# Reshaping an antibody against an FHA domain, replacement by replacement

A tyrosine sits on a strand of an FHA domain-containing protein from Hyphomicrobiales, just ahead of a glycine-rich loop. This protein is our target, and the binder is an antibody Fv. All structures and binding changes here come from computation, and none has been checked by experiment.

Target: MSNETKITRRGEASGSGEALDDISTQLIRDKSNQVIGKLTVVEGPGAGNSVNVYSGTNQIGRGNDMRIQVNFGDDTISRQQHAVITYDAKNLEVRIYDGGKPGGLWVNGNRITADQAVKFGDLIKLGETTLKLEQA

Starting antibody: VH: QVQLLQSGAELVRPGSSVKISCKASGYDILSARMHWVKQRPGQGLEWIGQILALAGMKHYNGNFRDKATLTADKSSSTAYMHLSSLTSEDSAVYFCARLGSYDKGRDYWGQGTLVTVSA VL: DIQMTQSPASLSVSVGETVTITCRASENIGNFLIWYQQKQGKSPQLLVYASSNPADGVPSRFSGSGSGTQYSLKINSLQSEDFGSYYCQHGYYSPSTFGAGTKLEIK

Predicted starting complex, target first:
């Protein structure tokens, strides 16, 4: 999954004037590949599949350049940054951020348009796909 | 106490550029969304875009995609908006804001920065 | 993109009257509707969020309502400090657009 082919701080170097869709290249990748949990599809396309959640910043989308790729056939999930999950190991906090995409983001059935803390066991819906956040 | 303090007024020539700063205090500028809003004299509010630097998110109104570039700097706790290729239509007051949302009962606005593009 | 149609563009009313300002979204925005008040020469201020929730410190004479695509701001028994401009905004997805505004003037 995480097969970076270049190692430079310019790997995120959409420094100025870059297209909005290059946001993923601007993220400072957390050097830890520590898996802190997983997202398991419990409803919608791809039910039963899981994807890892890592320490630091996790972009979620259908694109193969997302740290969390959810591409099991739900085209209402955006390719780029439909949502972002962060894990702050210092404070032991998981947060989810809405990507502002028309497909939407729900946490435990509630539409989210900003960000909030989430817990293991919470249900996260992107587009038509519902994922359960599970501890690793 | 959250406060947003913007840079002072700018008088600039057509075709030039300007960089407006918005210094935040009372919170971590990287972890909250910063919005930018334009208001021409006597006219309404126009949403320019937003940045959430921690998540690497930027969104722009299509009318500003080739006009505005949003950045933020944690060490100075300052957000920036760069406006390029200025014309008289860019003459306006520009606000930075930490806007209210569905679940927040408080917003914070900068005092505004007047940009005047003289012919 | 979602278009926000706000009406009326202006109102001329007297202190003590009741005013209703409306905002229509071009698609369902799920109560993610925000109202702002702006006094001349000042920054906007949050008035109502999530369609009907008053912001901190907002007087009870202000009330928001609506759902789906249709939203209203009602101001009961206007006070002299209520004159100024009012804007709706949706927060449903990006871009987050404003209505054109309503200027509320003393008759």
């Amino acid at each position: 999954m995480s097969n970076e082919t270049k190692i430079t701080r310019r790997g995120e170097a959409s420094g100025s004037g870059e297209a909005l869709d290059d946001i993923s290249t601007q993220l400072i990748r957390d050097k830890s590949n520590q898996v802190i949990g997983k997202l398991t599809v419990v409803e919608g396309p791809g039910a039963g599949n899981s994807v890892n959640v890592y320490s630091g910043t996790n972009q979620i989308g259908r694109g193969n350049d997302m740290r969390i790729q959810v591409n099991f056939g739900d085209d209402t999930i955006s390719r780029q940054q439909h949502a972002v999950i962060t894990y702050d190991a210092k404070n032991l906090e998981v947060r989810i951020y809405d990507g502002g995409k028309p497909g939407g983001l729900w946490v435990n059935g509630n539409r989210i348009t900003a960000d909030q803390a989430v817990k293991f066991g919470d249900l996260i819906k992107l587009g038509e796909t519902t994922l359960k956040l599970e501890q690793a | 106490q959250v406060q947003l303090l913007q840079s002072g007024a700018e008088l600039v020539r057509p075709g030039s550029s300007v960089k407006i700063s918005c210094k935040a205090s009372g919170y971590d500028i990287l972890s909250a969304r910063m919005h930018w809003v334009k208001q021409r004299p006597g006219q309404g509010l126009e949403w320019i875009g937003q940045i959430l630097a921690l998540a690497g998110m930027k969104h722009y109104n299509g009318n500003f995609r080739d006009k505005a570039t949003l950045t933020a700097d944690k060490s100075s706790s300052t957000a920036y908006m760069h406006l390029s290729s200025l014309t008289s239509e860019d003459s306006a007051v520009y606000f930075c804001a930490r806007l209210g949302s569905y679940d927040k009962g408080r917003d914070y606005w900068g005092q505004g920065t007047l940009v005047t593009v003289s012919a | 993109d979602i278009q926000m149609t706000q009406s009326p563009a202006s109102l001329s009313v007297s202190v003590g009257e009741t005013v209703t300002i409306t905002c229509r979204a071009s698609e369902n925005i799920g109560n993610f509707l925000i109202w702002y008040q702006q006094k001349q020469g000042k920054s906007p201020q949050l008035l109502v969020y999530a369609s009907s929730n008053p912001a901190d410190g907002v007087p009870s004479r202000f009330s928001g309502s609506g759902s789906g695509t249709q939203y209203s701001l009602k101001i009961n028994s206007l006070q002299s400090e209520d004159f100024g401009s009012y804007y709706c905004q949706h927060g449903y997805y990006s871009p987050s657009t404003f209505g054109a505004g309503t200027k509320l003037e003393i008759k």

Antibody residues carry the label VH or VL and are numbered sequentially along each chain. Unlabelled residues belong to the target.

Initially, VH Leu52 and VH Met57 rest against that tyrosine, Tyr97. VH Arg33, VH His59 and VL Ser94 form hydrogen bonds to the target's backbone, while VL aromatic rings meet Pro102, Arg111 and Thr113.

## VH p.Leu52Ser and VL p.Tyr93His

Given VH p.Leu52Ser and VL p.Tyr93His, the variant is expected to fall far short of the starting design in binding. The leucine in CDR-H2 lies against Tyr97, and the tyrosine in CDR-L3 against Pro102. The variant cannot be placed reliably. Lost nonpolar contact is a plausible cause, but either replacement could be responsible.

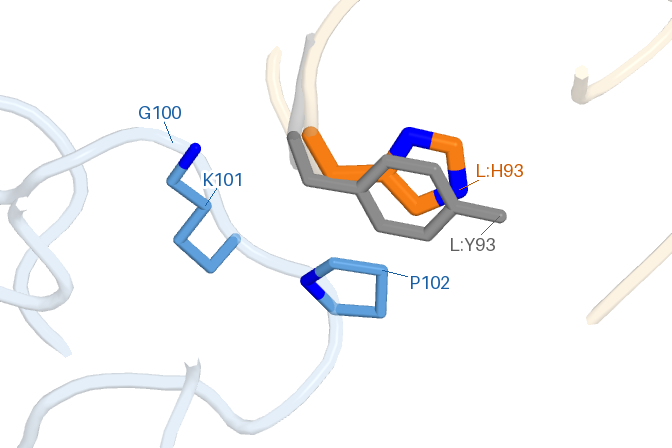
VL p.Tyr93His is overlaid on the earlier pose, with the old side chain gray, the new one orange and target Gly100, Lys101 and Pro102 blue. Each close-up shows one of several predicted models, with close polar atoms joined by dashes; the text follows the consensus of the predictions, so the two can differ.

## VL p.Gly91Ser

Binding-wise, the VL p.Gly91Ser variant is predicted to be improved, and it becomes the running best. This CDR-L3 position only grazes Thr113 before and after, so its contacts do not explain the gain. The antibody shifts, perhaps because serine restricts a backbone that glycine leaves flexible.

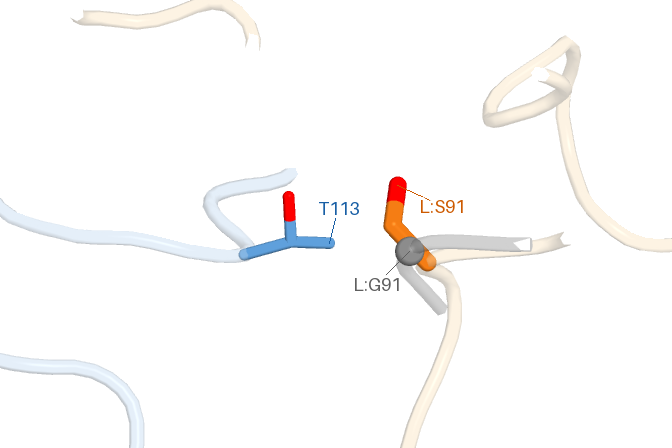
VL p.Gly91Ser is shown beside target Thr113.

## VL p.Phe32Trp

VL p.Phe32Trp is flagged by the prediction as probably looser than the running best. Either ring at this CDR-L1 position lies against Arg111 and Thr113. The larger indole finds no new partner and the pose moves, suggesting that extra bulk is awkward here.

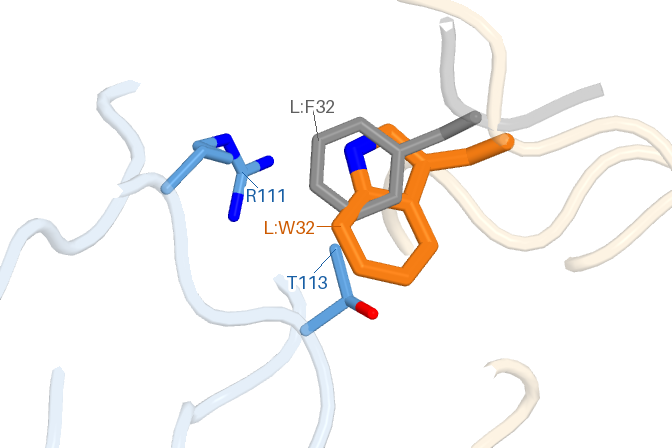
VL p.Phe32Trp appears with target Arg111 and Thr113.

## VH p.Met57Thr

One would expect the VH p.Met57Thr variant to bind much more weakly than the running best. This CDR-H2 methionine stretches across Val84, Tyr97, Asp98 and Gly99, whereas threonine yields no dependable pose. A short, branched side chain probably cannot match methionine's flexible reach.

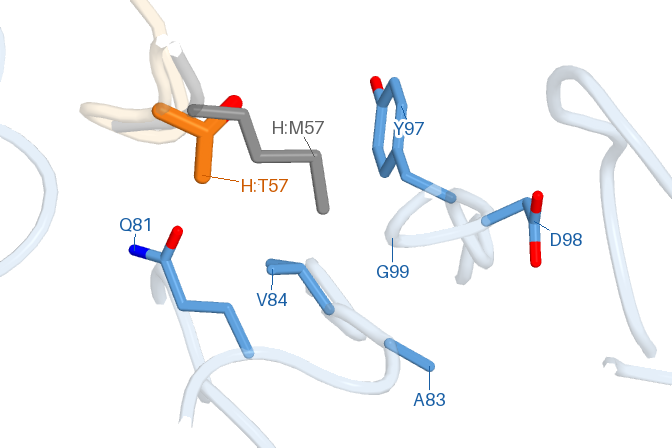
VH p.Met57Thr is overlaid on the earlier pose near target Val84, Tyr97, Asp98 and Gly99.

## VL p.Phe32Ser, p.Tyr93Ile and p.Ser94Gln

In terms of predicted binding, combining VL p.Phe32Ser, p.Tyr93Ile and p.Ser94Gln is a large step backward from the running best. Only glancing contacts remain where phenylalanine covered Arg111 and Thr113, tyrosine covered Lys101 and Pro102, and serine shared a backbone hydrogen bond with Gly100. VH contacts rearrange too. The VL side seems to loosen as a whole, with no single replacement to blame.

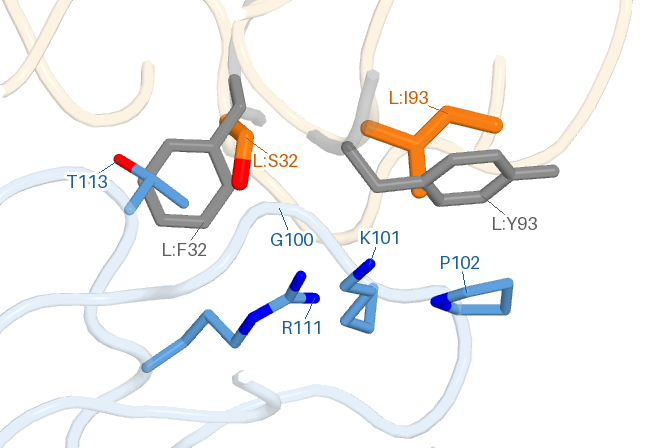
VL p.Tyr93Ile and p.Phe32Ser appear with target Lys101, Pro102, Arg111 and Thr113.

## VH p.Tyr102His

Given VH p.Tyr102His, the variant is expected to roughly equal the running best in binding, and it is not kept. The CDR-H3 tyrosine leans on Ala114, while histidine has no lasting contact. In the shifted pose, VH Thr71 meets Asp22. Either the tyrosine contributes little or the new contact offsets its loss.

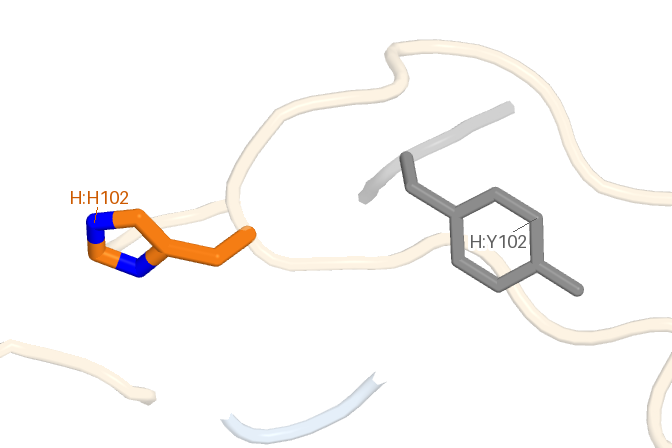
VH p.Tyr102His is shown with the old binder overlaid on the new pose and no target residue near enough to draw.

## VH p.Ala53Leu and p.Ala55Val with VL p.Ser96His

The variant with VH p.Ala53Leu, VH p.Ala55Val and VL p.Ser96His is improved in modelled binding, and all three replacements are carried forward. In CDR-H2, valine keeps alanine's contact with Val84 and adds Tyr97. The new leucine merely brushes Thr25 where alanine brushed Ser24, and VL position 96 has no steady partner either way.

As the pose adjusts, VH Leu54 gains Tyr97, while VH Met57 gives up Val84 and Tyr97. Better filling of this nonpolar patch by valine is an attractive explanation, although no variant isolates it.

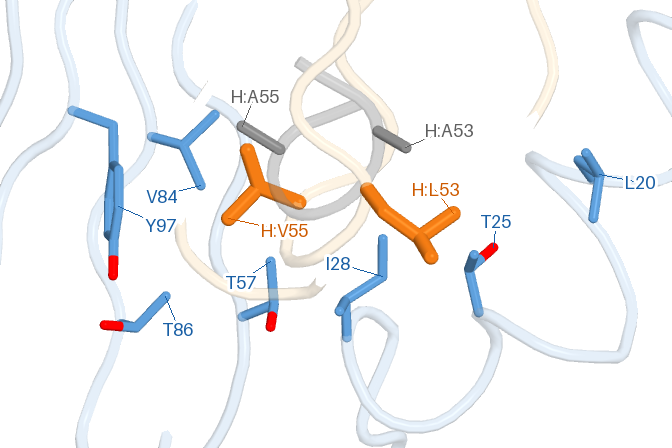
VH p.Ala55Val and p.Ala53Leu appear with target Thr25, Val84 and Tyr97.

## VH p.Leu54Phe and VL p.Tyr93Glu

The prediction flags VH p.Leu54Phe with VL p.Tyr93Glu as probably far looser than the running best. The leucine sits against Ile28 and Tyr97, and the tyrosine against Lys101 and Pro102, but the variant's placement is uncertain. Phenylalanine may crowd its patch, or glutamate may be a poor substitute for a ring against proline, despite the neighbouring lysine.

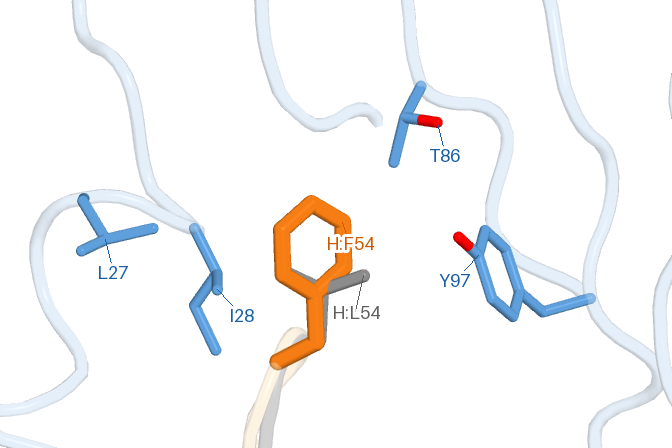
VH p.Leu54Phe is overlaid on the earlier pose near target Leu27, Ile28 and Tyr97.

## VH p.Leu52Ile and p.Leu54Glu with VL p.Phe32Leu

One would expect the variant with VH p.Leu52Ile, VH p.Leu54Glu and VL p.Phe32Leu to bind far more weakly than the running best. Isoleucine preserves the contact with Tyr97. Glutamate adds a hydrogen bond to Tyr97 but loses Ile28, and VL Leu32 keeps Thr113 but loses Arg111. Placing a charge on a largely nonpolar surface may cost more than the hydrogen bond repays.

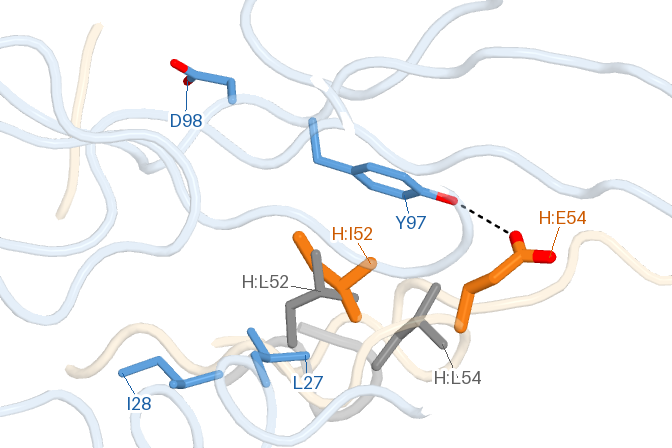
VH p.Leu54Glu and p.Leu52Ile appear with target Ile28, Tyr97 and Asp98.

## VL p.Tyr92Ala, p.Ser94Thr and p.Pro95Lys

For computed binding, VL p.Tyr92Ala, p.Ser94Thr and p.Pro95Lys together are a major step back from the running best. The tyrosine lies against Arg111 and hydrogen-bonds to it through the backbone, the serine pairs with Gly100, and the proline has no stable contact. No trustworthy pose emerges for the variant. Removing the aromatic ring and the rigid proline may cost CDR-L3 both surface and shape.

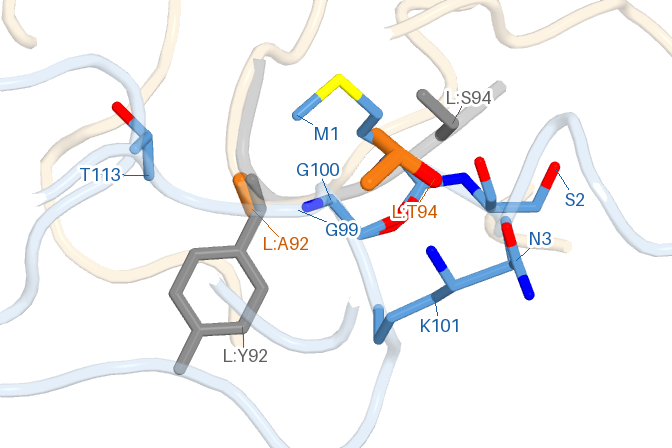
VL p.Tyr92Ala and p.Ser94Thr are overlaid on the earlier pose near target Gly99, Gly100, Lys101 and Thr113.

## VH p.Leu54Gly and p.Gly56Arg with VL p.Phe32Leu

Given VH p.Leu54Gly, VH p.Gly56Arg and VL p.Phe32Leu, the variant is expected to bind about as well as the running best, which stays in place. Glycine gives up Ile28 and Tyr97, and VL Leu32 this time keeps Arg111 but loses Thr113. VH Arg33 also stops resting on Ala114.

In return, VH position 56 goes from skimming Gln81 to forming a backbone hydrogen bond with it and reaching Ile23. VH Val55 gains a backbone hydrogen bond to Gln59. Gains and losses plausibly cancel.

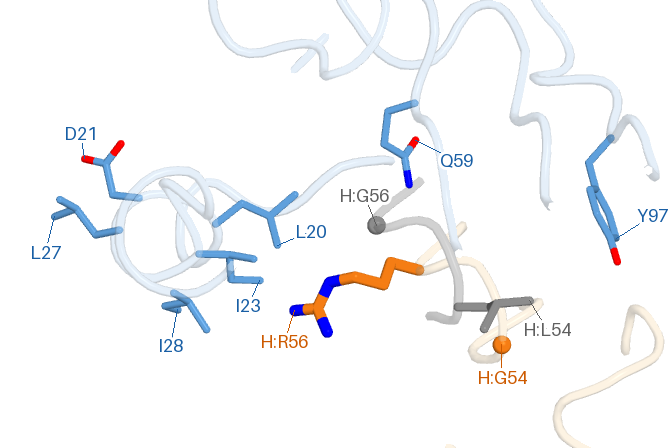
VH p.Gly56Arg and p.Leu54Gly appear with target Ile23, Ile28, Gln59 and Tyr97.

## VH p.Leu99Gln and p.Tyr102Gly

Binding-wise, the variant with VH p.Leu99Gln and p.Tyr102Gly is predicted to be improved, and it becomes the running best. Glutamine lightly touches Thr113 and Ala114, where leucine had no steady contact, while glycine retains only a trace of tyrosine's contact with Ala114. The pose shifts, and VH Asp103 gains a hydrogen bond to Thr113. The benefit may therefore be indirect, with CDR-H3 settling so that an unchanged residue can engage.

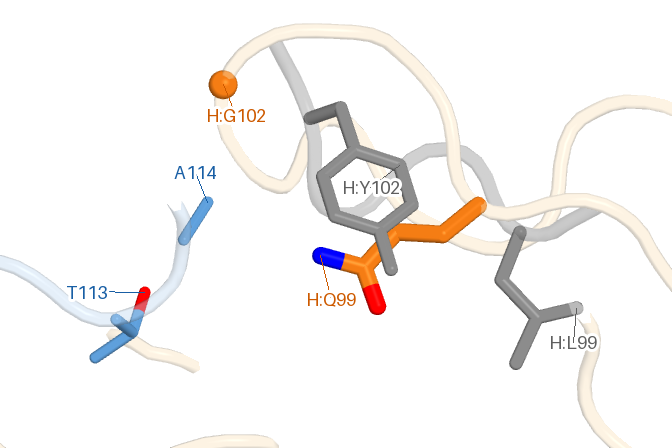
VH p.Tyr102Gly and p.Leu99Gln appear near target Thr113 and Ala114, with the old binder overlaid on the new pose.

## VH p.Arg33Leu and p.Leu53Arg

VH p.Arg33Leu with p.Leu53Arg is flagged in the modelling as probably much looser than the running best. The CDR-H1 arginine hydrogen-bonds to the backbones of Asp98 and Ala114 and forms a salt bridge with Asp115. Leucine can do neither and loses contact. VH position 53 has no steady partner before or after, so losing VH Arg33 is the likelier cause.

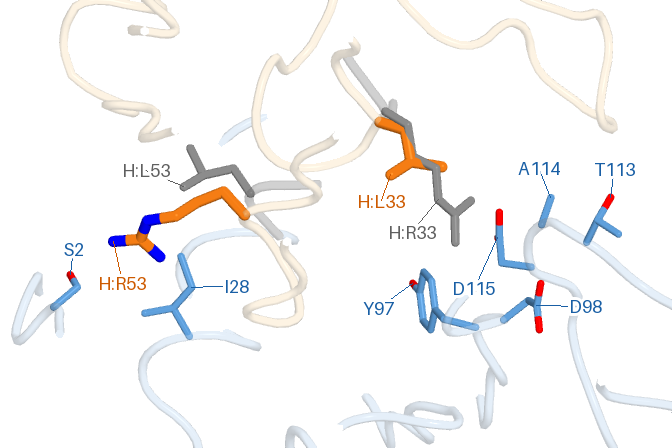
VH p.Arg33Leu and p.Leu53Arg appear with target Asp98, Ala114 and Asp115.

## VH p.Lys58Leu and p.Arg106Leu with VL p.Tyr93Arg

One would expect the variant with VH p.Lys58Leu, VH p.Arg106Leu and VL p.Tyr93Arg to bind more weakly than the running best. VH position 58 trades a faint touch on Gln81 for packing against Ile7 and Thr8, and VH position 106 remains without a steady contact. VL Arg93 only skims Gly100, Pro102 and Arg111, where tyrosine lay against Lys101 and Pro102. Lost ring packing and a positive charge near two basic residues may both count against it.

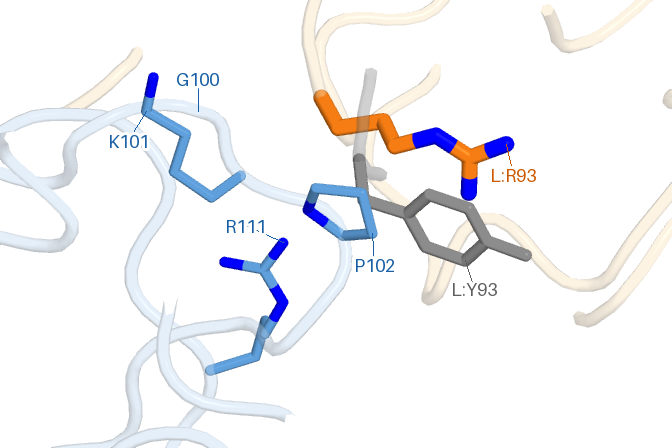
VL p.Tyr93Arg appears with target Gly100, Lys101, Pro102 and Arg111.

## VH p.Leu30Ala and p.Val55Glu

In terms of predicted binding, VH p.Leu30Ala with p.Val55Glu is a large step backward from the running best. VH position 30 has no lasting contact in either form. Glutamate keeps valine's contact with Val84, loses Tyr97, and adds Thr57 and Gln81, including a backbone hydrogen bond to the latter. The antibody adopts a different pose, suggesting that the patch between Val84 and Tyr97 accommodates a charge poorly.

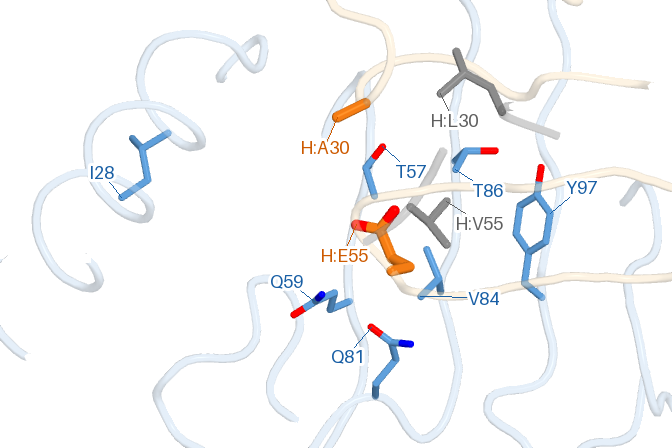
VH p.Val55Glu and p.Leu30Ala appear with target Thr57, Gln81, Val84 and Tyr97.

## The replacements carried forward

The overall best design carries VH p.Ala53Leu, p.Ala55Val, p.Leu99Gln and p.Tyr102Gly, with VL p.Gly91Ser and p.Ser96His. It is predicted to bind far better than the start, through a confidently modelled interface.

Final antibody: VH: QVQLLQSGAELVRPGSSVKISCKASGYDILSARMHWVKQRPGQGLEWIGQILLLVGMKHYNGNFRDKATLTADKSSSTAYMHLSSLTSEDSAVYFCARQGSGDKGRDYWGQGTLVTVSA VL: DIQMTQSPASLSVSVGETVTITCRASENIGNFLIWYQQKQGKSPQLLVYASSNPADGVPSRFSGSGSGTQYSLKINSLQSEDFGSYYCQHSYYSPHTFGAGTKLEIK

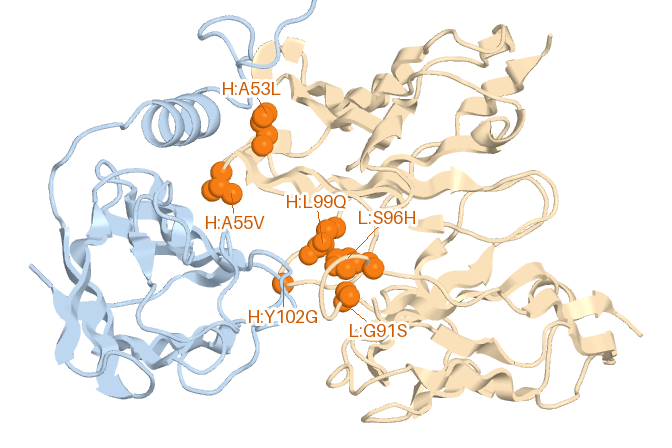
The final complex shows the target in pale blue, the antibody in pale orange and the replaced side chains as orange spheres.

## What this target wants from a binder

Around Val84 and Tyr97, the predictions favor moderately sized nonpolar side chains, namely VH Leu52 and VH Val55, with the long VH Met57 reaching Gln81, Asp98 and Gly99. They also favor polar anchors: VH Arg33 for Asp115 and the nearby backbone, VH His59 for Gly99, VH Asp103 for Thr113, and the backbone of VL Ser94 for Gly100. Aromatic rings appear to suit the target's loops, with VL Phe32 and VL Tyr92 against Arg111, and VL Tyr93 against Lys101 and Pro102.

The predictions disfavor threonine at VH 57 and tryptophan at VL 32, each tested alone. Combined replacements also argue, less directly, against glutamate at VH 54 or 55 and against removing VH Arg33 or the CDR-L3 tyrosines. The favored approach keeps these anchors, fills the nonpolar patch modestly and adjusts the neighbouring loop residues that may position them.